Changing a minibinder against a putative quinol monooxygenase

Our starting design was an 86-residue minibinder, and it sat with the strands of its sheet laid against helices of the target, a putative quinol monooxygenase from Methylococcaceae. Every structure and outcome here came from a structure prediction model, and none was tested by experiment.

The target, possibly one domain of a larger protein, was: MIELHLLIHLPRRQKRTVLAAFQSLAKWARAEHGCISVELFVAASDPGCLCYVETWKSEAELRQMIRSRHFSQLIALMECASKAPACEFRIIEQTYGLELAAQVRAHRAAEQRLAPGRRPSVGMIFSDNDFNYTNEENKP

The starting design was: MKRYPIRVRADGEEVGVAIPRPKRFILFIKDPAFLDLDLEVEIEDEDGETVTLDFPAGTTAEELERRIEANLDPDDGPEVDVIVLD

The two are predicted to dock like this:
Amino acid sequence: MIELHLLIHLPRRQKRTVLAAFQSLAKWARAEHGCISVELFVAASDPGCLCYVETWKSEAELRQMIRSRHFSQLIALMECASKAPACEFRIIEQTYGLELAAQVRAHRAAEQRLAPGRRPSVGMIFSDNDFNYTNEENKP
Amino acid sequence: MKRYPIRVRADGEEVGVAIPRPKRFILFIKDPAFLDLDLEVEIEDEDGETVTLDFPAGTTAEELERRIEANLDPDDGPEVDVIVLD
Repeated sequence: MIELHLLIHLPRRQKRTVLAAFQSLAKWARAEHGCISVELFVAASDPGCLCYVETWKSEAELRQMIRSRHFSQLIALMECASKAPACEFRIIEQTYGLELAAQVRAHRAAEQRLAPGRRPSVGMIFSDNDFNYTNEENKP
Repeated sequence: MKRYPIRVRADGEEVGVAIPRPKRFILFIKDPAFLDLDLEVEIEDEDGETVTLDFPAGTTAEELERRIEANLDPDDGPEVDVIVLD
């Protein structure tokens, strides 16, 4: 899985037009075979700062997109930026959900429990996370 | 200063926005439906003279790019990119 990750500062004078162009490019890309998703984010403190992310299934499909008119249009939009844009192609080898956090938190809880005659240690950061509790098995 | 102010009209009304950049001229067509109309593209040279290009209804964005570019300086003219807002 490969991301095109673009961070861009939209020009002040034509901000609406350039943003609409990114939305149009996203609509087109979402319909392409091999495109998993296209997401647009604006910075909460700076609505002129756009993060445009295309996610592609494989390198072959990404390379086809890079050769396409779509990518020529992305380059053209990058030239509208008020500062030098940052464009990256990120290979995503592995993605983990909250199960990673749960595993890490269970390990910490087990370490805190090593004292003899112990009770479960409880990390009370979030209310519904059962991984804040380590079940003690019956000890003789 | 090599400027190529570009205006695009359908039935006498502006249907696009042009943004000049050092190496590009980006022409935004405001709605895909405007490509279904006859388009008049006006290019103004440095001397204030205009070249008018007429495009029949159904002309693609790619053909617009090609023909507008052909009317710019081949050695130092900007690349033309047409983006249709949808």

In the middle of the interface, the binder's I26, F28, I83 and L85 covered a largely nonpolar patch formed by the target's T17, A20, A21, A76 and L77, and the binder's I19 lay against target Q14 and C80. Around them were salt bridges, from binder R24 to target E79, from binder E62 and E65 to target R69, and from binder D86 to target K27. Each variant was made from the best design so far, which I'll call the working design, and was compared with it.

1. We began with I19Q, in the binder's second strand, where isoleucine rested against the target's Q14 and C80. The variant behaved in the prediction as a severely compromised binder. The model could not place it reliably on the target, so there were no new contacts to read. My inference is that a polar amide was a poor substitute for a branched hydrocarbon beside the fairly nonpolar cysteine. We kept the starting design.

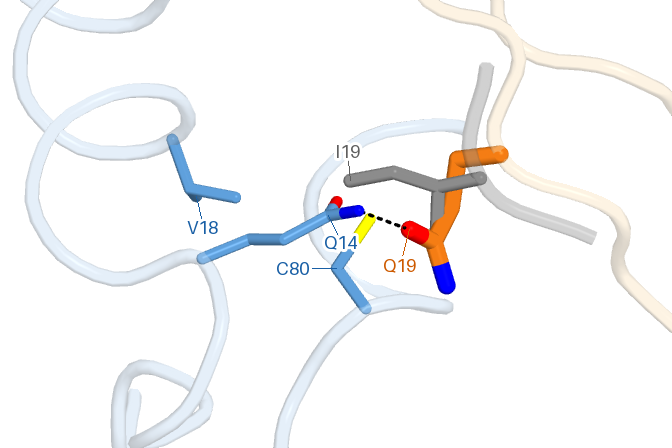
I19Q beside target Q14, V18 and C80, with the old side chain gray, the new one orange and the target's residues blue. These views use one predicted model apiece and draw its polar contacts as dashes; some don't hold up in repeat predictions, and the text doesn't count them.

2. F25L+D73N changed a residue in the binder's third strand and another in a loop, neither in steady contact with the target. Against the working design, this variant won on predicted affinity. The new residues made no steady contact either, so the interface offered no explanation. A smaller hydrophobic side chain or one less negative charge may have suited the binder's own fold, but we couldn't separate the two. Both changes went into the working design.

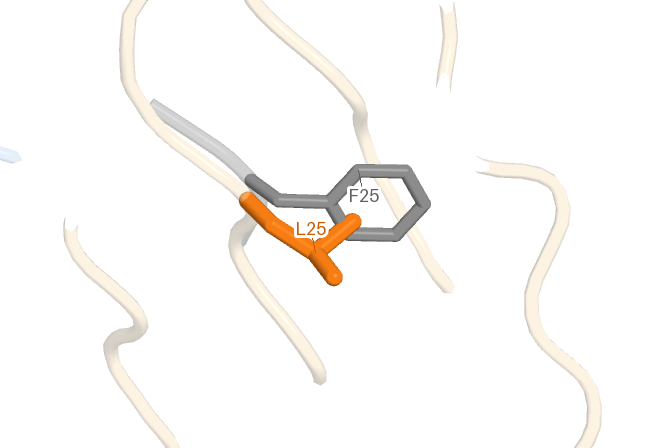
F25L, with no target residue near enough to draw.

3. In G12D+F28L, the binder's loop glycine had no lasting target contact, while its phenylalanine, in the third strand, spanned target T17, A21 and L77. Compared with the working design, the pair produced looser predicted binding. L28 reached only T17, and D12 stayed off the target. Binder V17 picked up target T17, and binder E62 made a salt bridge with target R69. Leucine was probably too small to bridge the two target helices as the ring had, although replacing a flexible loop glycine could also have cost something. Neither change was kept.

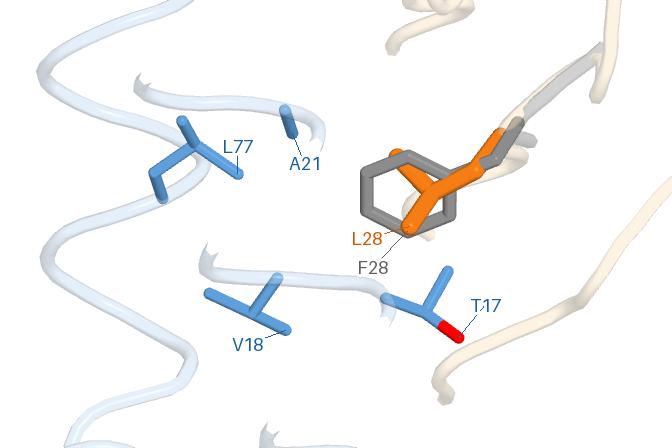
F28L among target T17, V18, A21 and L77.

4. I6V shortened a side chain in the binder's first strand that had no regular contact with the target. The predicted binding call was essentially no change. Valine stayed clear of the target too, and the fold presumably tolerated a slightly smaller residue of the same branched kind. The working design retained I6.

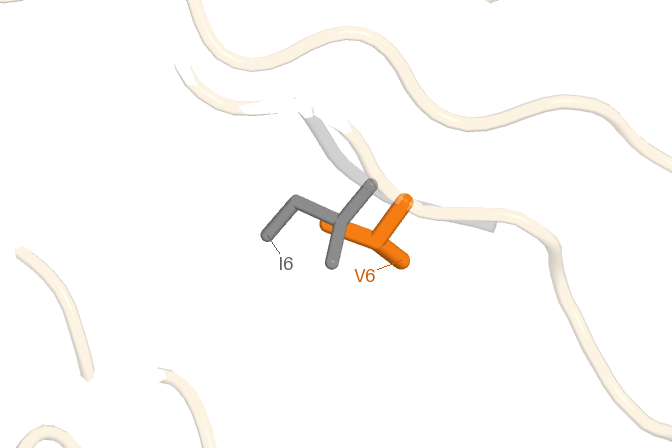
I6V, with no target residue within drawing range.

5. E69A removed a charge from the binder's second helix, at a position that did not steadily engage the target. Given this change, the model expected improved binding. Alanine made no steady contact itself, but the interface shifted elsewhere. Binder M1 settled against target C80, binder I19 let go of that cysteine, and the binder's E79 and D81 formed hydrogen bonds to target S72. Alanine favors helices, and removing an acid near the binder's E62 and E65 may have eased repulsion, so the effect was plausibly indirect. E69A joined F25L+D73N in the working design.

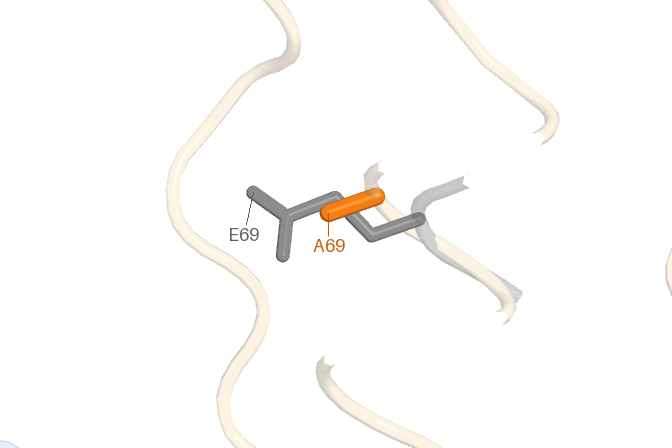
E69A, with no target residue close enough to show.

6. Next was I19Q+V84Q. The binder's I19 now touched only target Q14, and V84, in its sixth strand, just grazed target S24. This variant was worth a look because it greatly impaired predicted binding. Q19 lay against target Q14 and C80, and Q84 made a backbone hydrogen bond with target S24. Binder I83 and D86 added contacts with target A21 and S24, respectively, but M1 left C80 and the hydrogen bonds to target S72 disappeared. Since I19Q had fared badly alone, it was the likelier culprit, and the effect of V84Q remained unknown. We carried neither forward.

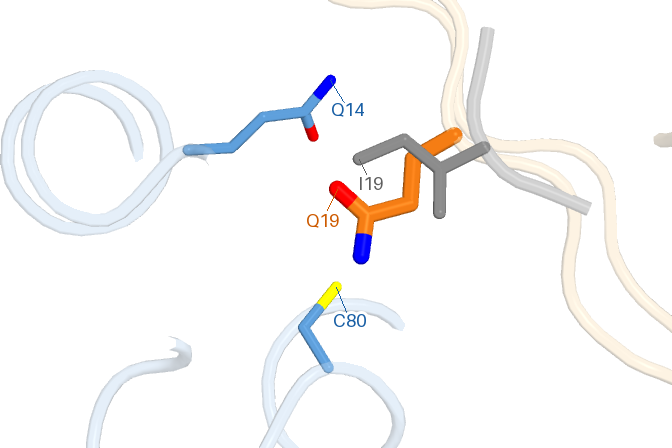
I19Q next to target Q14 and C80.

7. R3M replaced an arginine near the binder's N terminus that only brushed target Q14. In the model, the variant behaved as a compromised binder. Methionine found no steady partner. Binder I19 returned to target C80 and binder D86 leaned on target K27, while the M1 contact with C80 and the bonds to target S72 were lost. The arginine may have helped position the start of the chain, though so faint a contact hardly explained the result. R3 stayed.

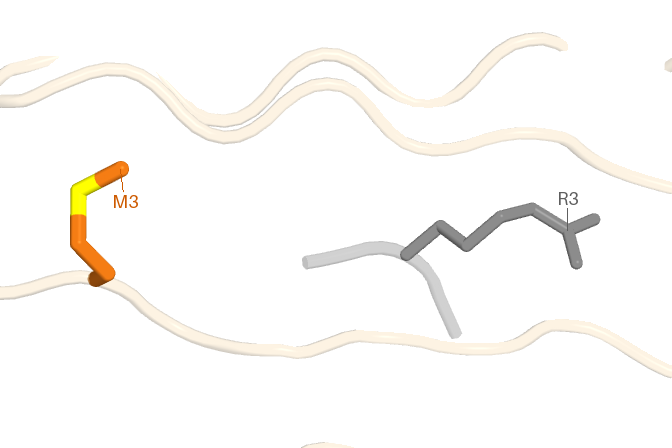
R3M, with the old binder laid onto the new pose and no target residue near enough to draw.

8. D81Y, in the binder's sixth strand, replaced an aspartate that hydrogen-bonded to target S72 and sat against target A76. Against the working design, the variant lost heavily on predicted affinity. Tyrosine touched the same residues, but without the hydrogen bond. Binder E79 also lost its bond to S72, and I19 took over from M1 at target C80. A short carboxylate is a good acceptor for a serine hydroxyl, and a bulky ring probably fitted badly where the sheet ran close to the target helix. We kept D81.

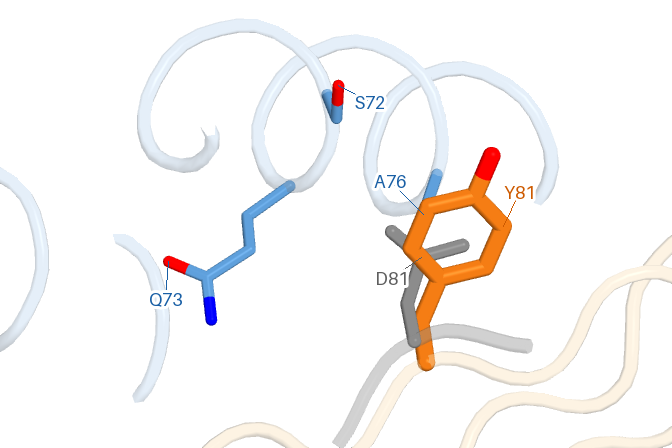
D81Y against target S72, Q73 and A76.

9. I19M put a longer, unbranched side chain in place of the binder isoleucine that met target Q14. Compared with the working design, it produced looser binding in the prediction. Methionine reached target Q14, V18 and C80, and binder V17 also met Q14, yet M1 came away from C80 and the bonds to target S72 went too. So touching more of the target was not enough. Methionine preserved the nonpolar character, which may be why it cost less than glutamine, but it lacked the compact branched shape that suits a strand. Isoleucine remained.

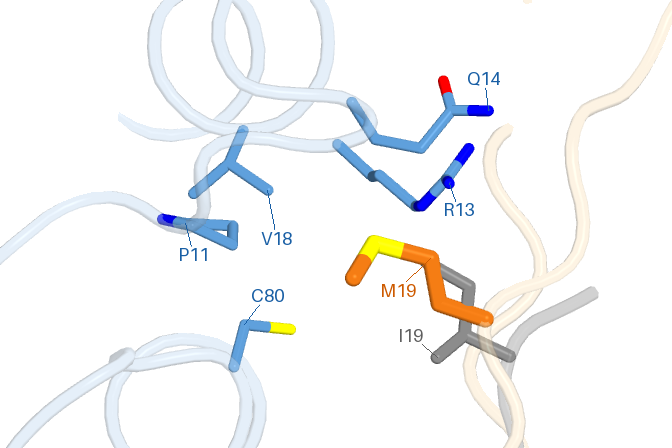
I19M with target P11, R13, Q14, V18 and C80.

10. D86S changed the binder's last residue, which had a backbone hydrogen bond with target S24 and a salt bridge with target K27. The predicted binding call was about even. Serine kept the hydrogen bond and gave up the salt bridge. An ion pair at an exposed chain end competes with water, so it probably contributed little. The working design kept D86.

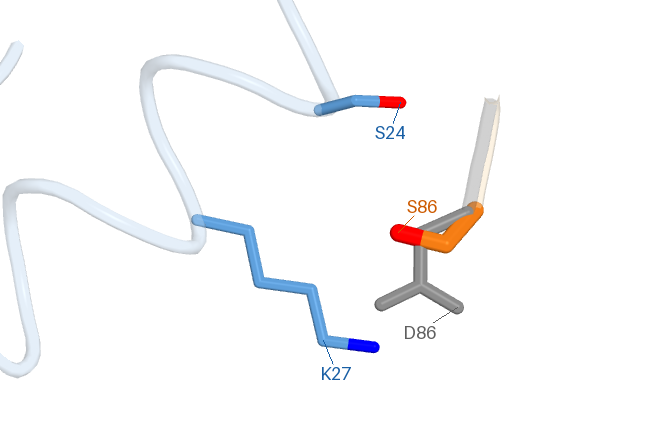
D86S beside target S24 and K27.

11. I19S placed a small polar residue where the binder's isoleucine leaned on target Q14. Given this change, the model expected greatly diminished binding. Serine hydrogen-bonded to Q14, and binder A18 added a backbone hydrogen bond to the same residue, but the M1 contact with target C80 and the bonds to target S72 vanished. As with glutamine, polar chemistry apparently could not replace the nonpolar bulk at this position. The change was dropped.

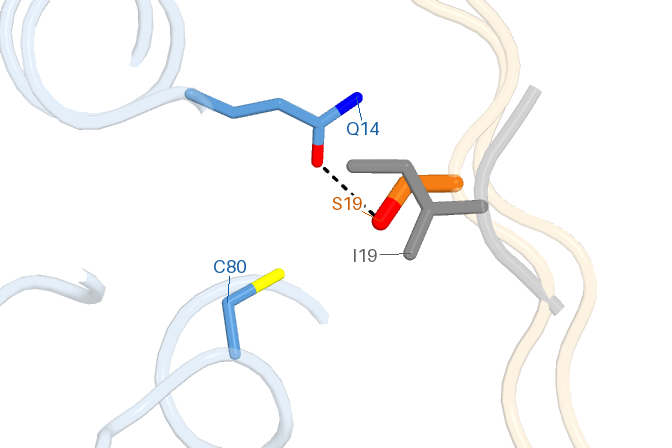
I19S near target Q14 and C80.

12. R24L+E62P altered opposite edges of the interface. R24, in the binder's third strand, lay along target A76 and E79 and formed a salt bridge with that glutamate, while E62, in its second helix, rested against target R69. The pair was worth noting because it severely impaired predicted binding. No dependable placement emerged. Leucine could not pair with an acid, and proline tends to disrupt a helix, so either could have been responsible. Both were discarded.

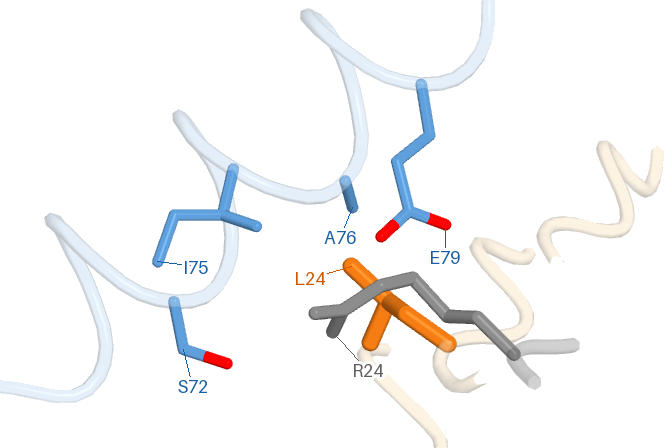
R24L laid onto the earlier design's pose, with target S72, I75, A76 and E79.

13. R24Y+I83Y exchanged that same binder arginine, the partner of target E79, along with a sixth-strand isoleucine that nestled against target Q73 and L77. The variant was predicted to behave as a far poorer binder. The model again found no convincing way to dock it. Y24 lacked the positive charge, and Y83 may have crowded the middle of the interface, but their effects could not be separated. The working design was unchanged.

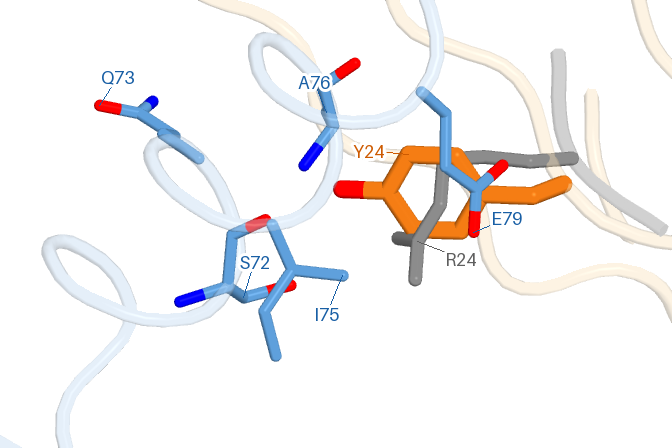
R24Y superimposed on the earlier design's pose, with target S72, Q73, I75, A76 and E79.

14. E65M, in the binder's second helix, replaced a glutamate that formed a salt bridge with target R69. Against the working design, the variant lost by a wide margin on predicted affinity. Its position on the target was too uncertain to give contacts. Methionine has similar length but no charge, so the likely cause was the loss of the ion pair. Unlike the bridge at the chain end, this one seemed to anchor the binder, and E65 stayed.

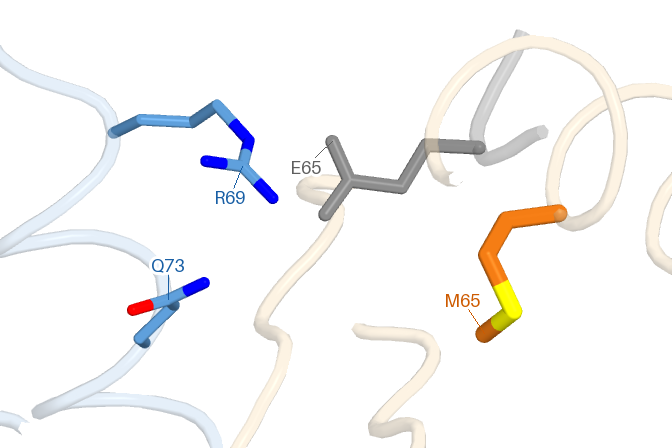
E65M laid onto the earlier design's pose, beside target R69 and Q73.

15. In I26V+A61V, the binder's third-strand isoleucine sat on target A76, and its helical alanine only skimmed target R69. Compared with the working design, the pair produced looser modelled binding. V26 touched target A76 and C80, while V61 still only skimmed R69. Binder V17, I19 and R21 gained contacts with target T17, C80 and E79, respectively, but the M1 contact with C80 and the bonds to target S72 were lost. A shorter residue at 26 may have shifted the sheet, or valine may have suited the helix less than alanine did. Neither change was adopted.

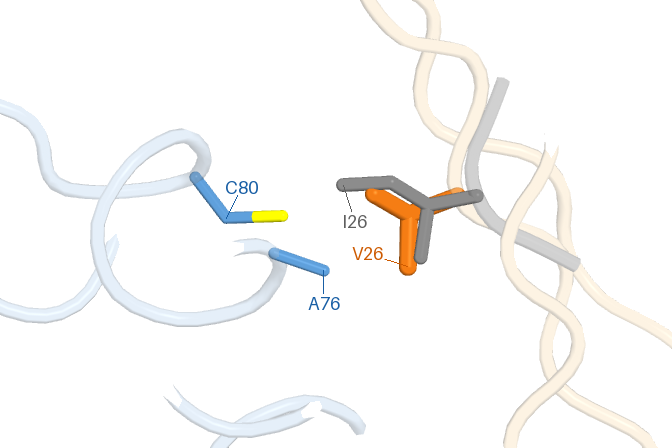
I26V against target A76 and C80.

16. R24P+E62D replaced the binder arginine that met target A76 and E79, and shortened the binder glutamate that lay against target R69. The predicted binding call was a large loss. The model could not settle on a bound arrangement. Proline removed the charge and probably disturbed the strand, while aspartate has less reach than glutamate. Every variant lacking R24 had fared this badly, which pointed to its salt bridge, although each carried a second change. We kept both original residues.

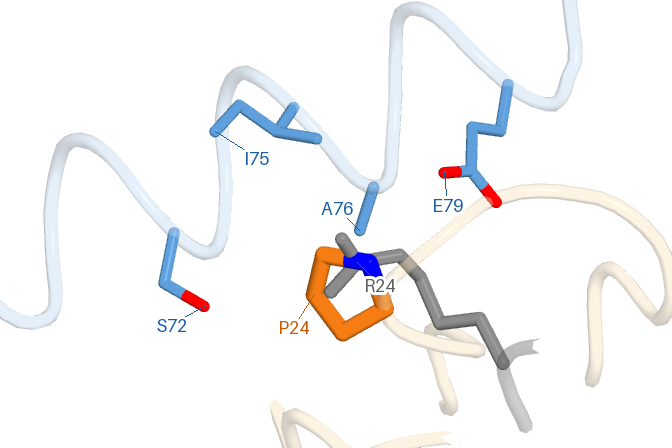
R24P superimposed on the earlier design's pose, with target S72, I75, A76 and E79.

The best design overall was therefore F25L+D73N+E69A. It was predicted to bind far better than the start, with a confidently modelled interface, even though none of its changed residues steadily touched the target.

Its sequence was: MKRYPIRVRADGEEVGVAIPRPKRLILFIKDPAFLDLDLEVEIEDEDGETVTLDFPAGTTAEELERRIAANLNPDDGPEVDVIVLD

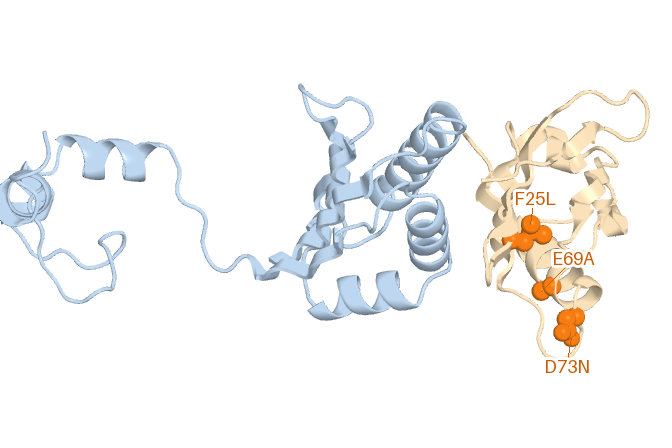
The final complex, with the target pale blue, the binder pale orange and the side chains that differ from the start as orange spheres.

So what did this target want from a binder? The predictions favored nonpolar cover for its helices, with an aromatic ring at binder position 28 across T17, A21 and L77, and aliphatic residues at 26, 83 and 85 over A76, L77, A20 and A21. The evidence for 26, 28 and 83 came from paired changes, and 85 was never varied. Near target Q14 and C80, they favored isoleucine at binder position 19, with M1 lying on the cysteine. Around that core, they favored glutamate at 65 for target R69, a short acid at 81 for target S72 and, less certainly, arginine at 24 for target E79. The charge at binder position 86 appeared dispensable.

The predictions argued against polar or long flexible residues at 19, a bulky ring at 81, removing the charge at 65 or 24 and, more tentatively, proline in the binder's contacting strand or helix. New contacts often failed to compensate for disturbing the existing fit, and the predicted gains came from positions outside the interface that left those key side chains in place.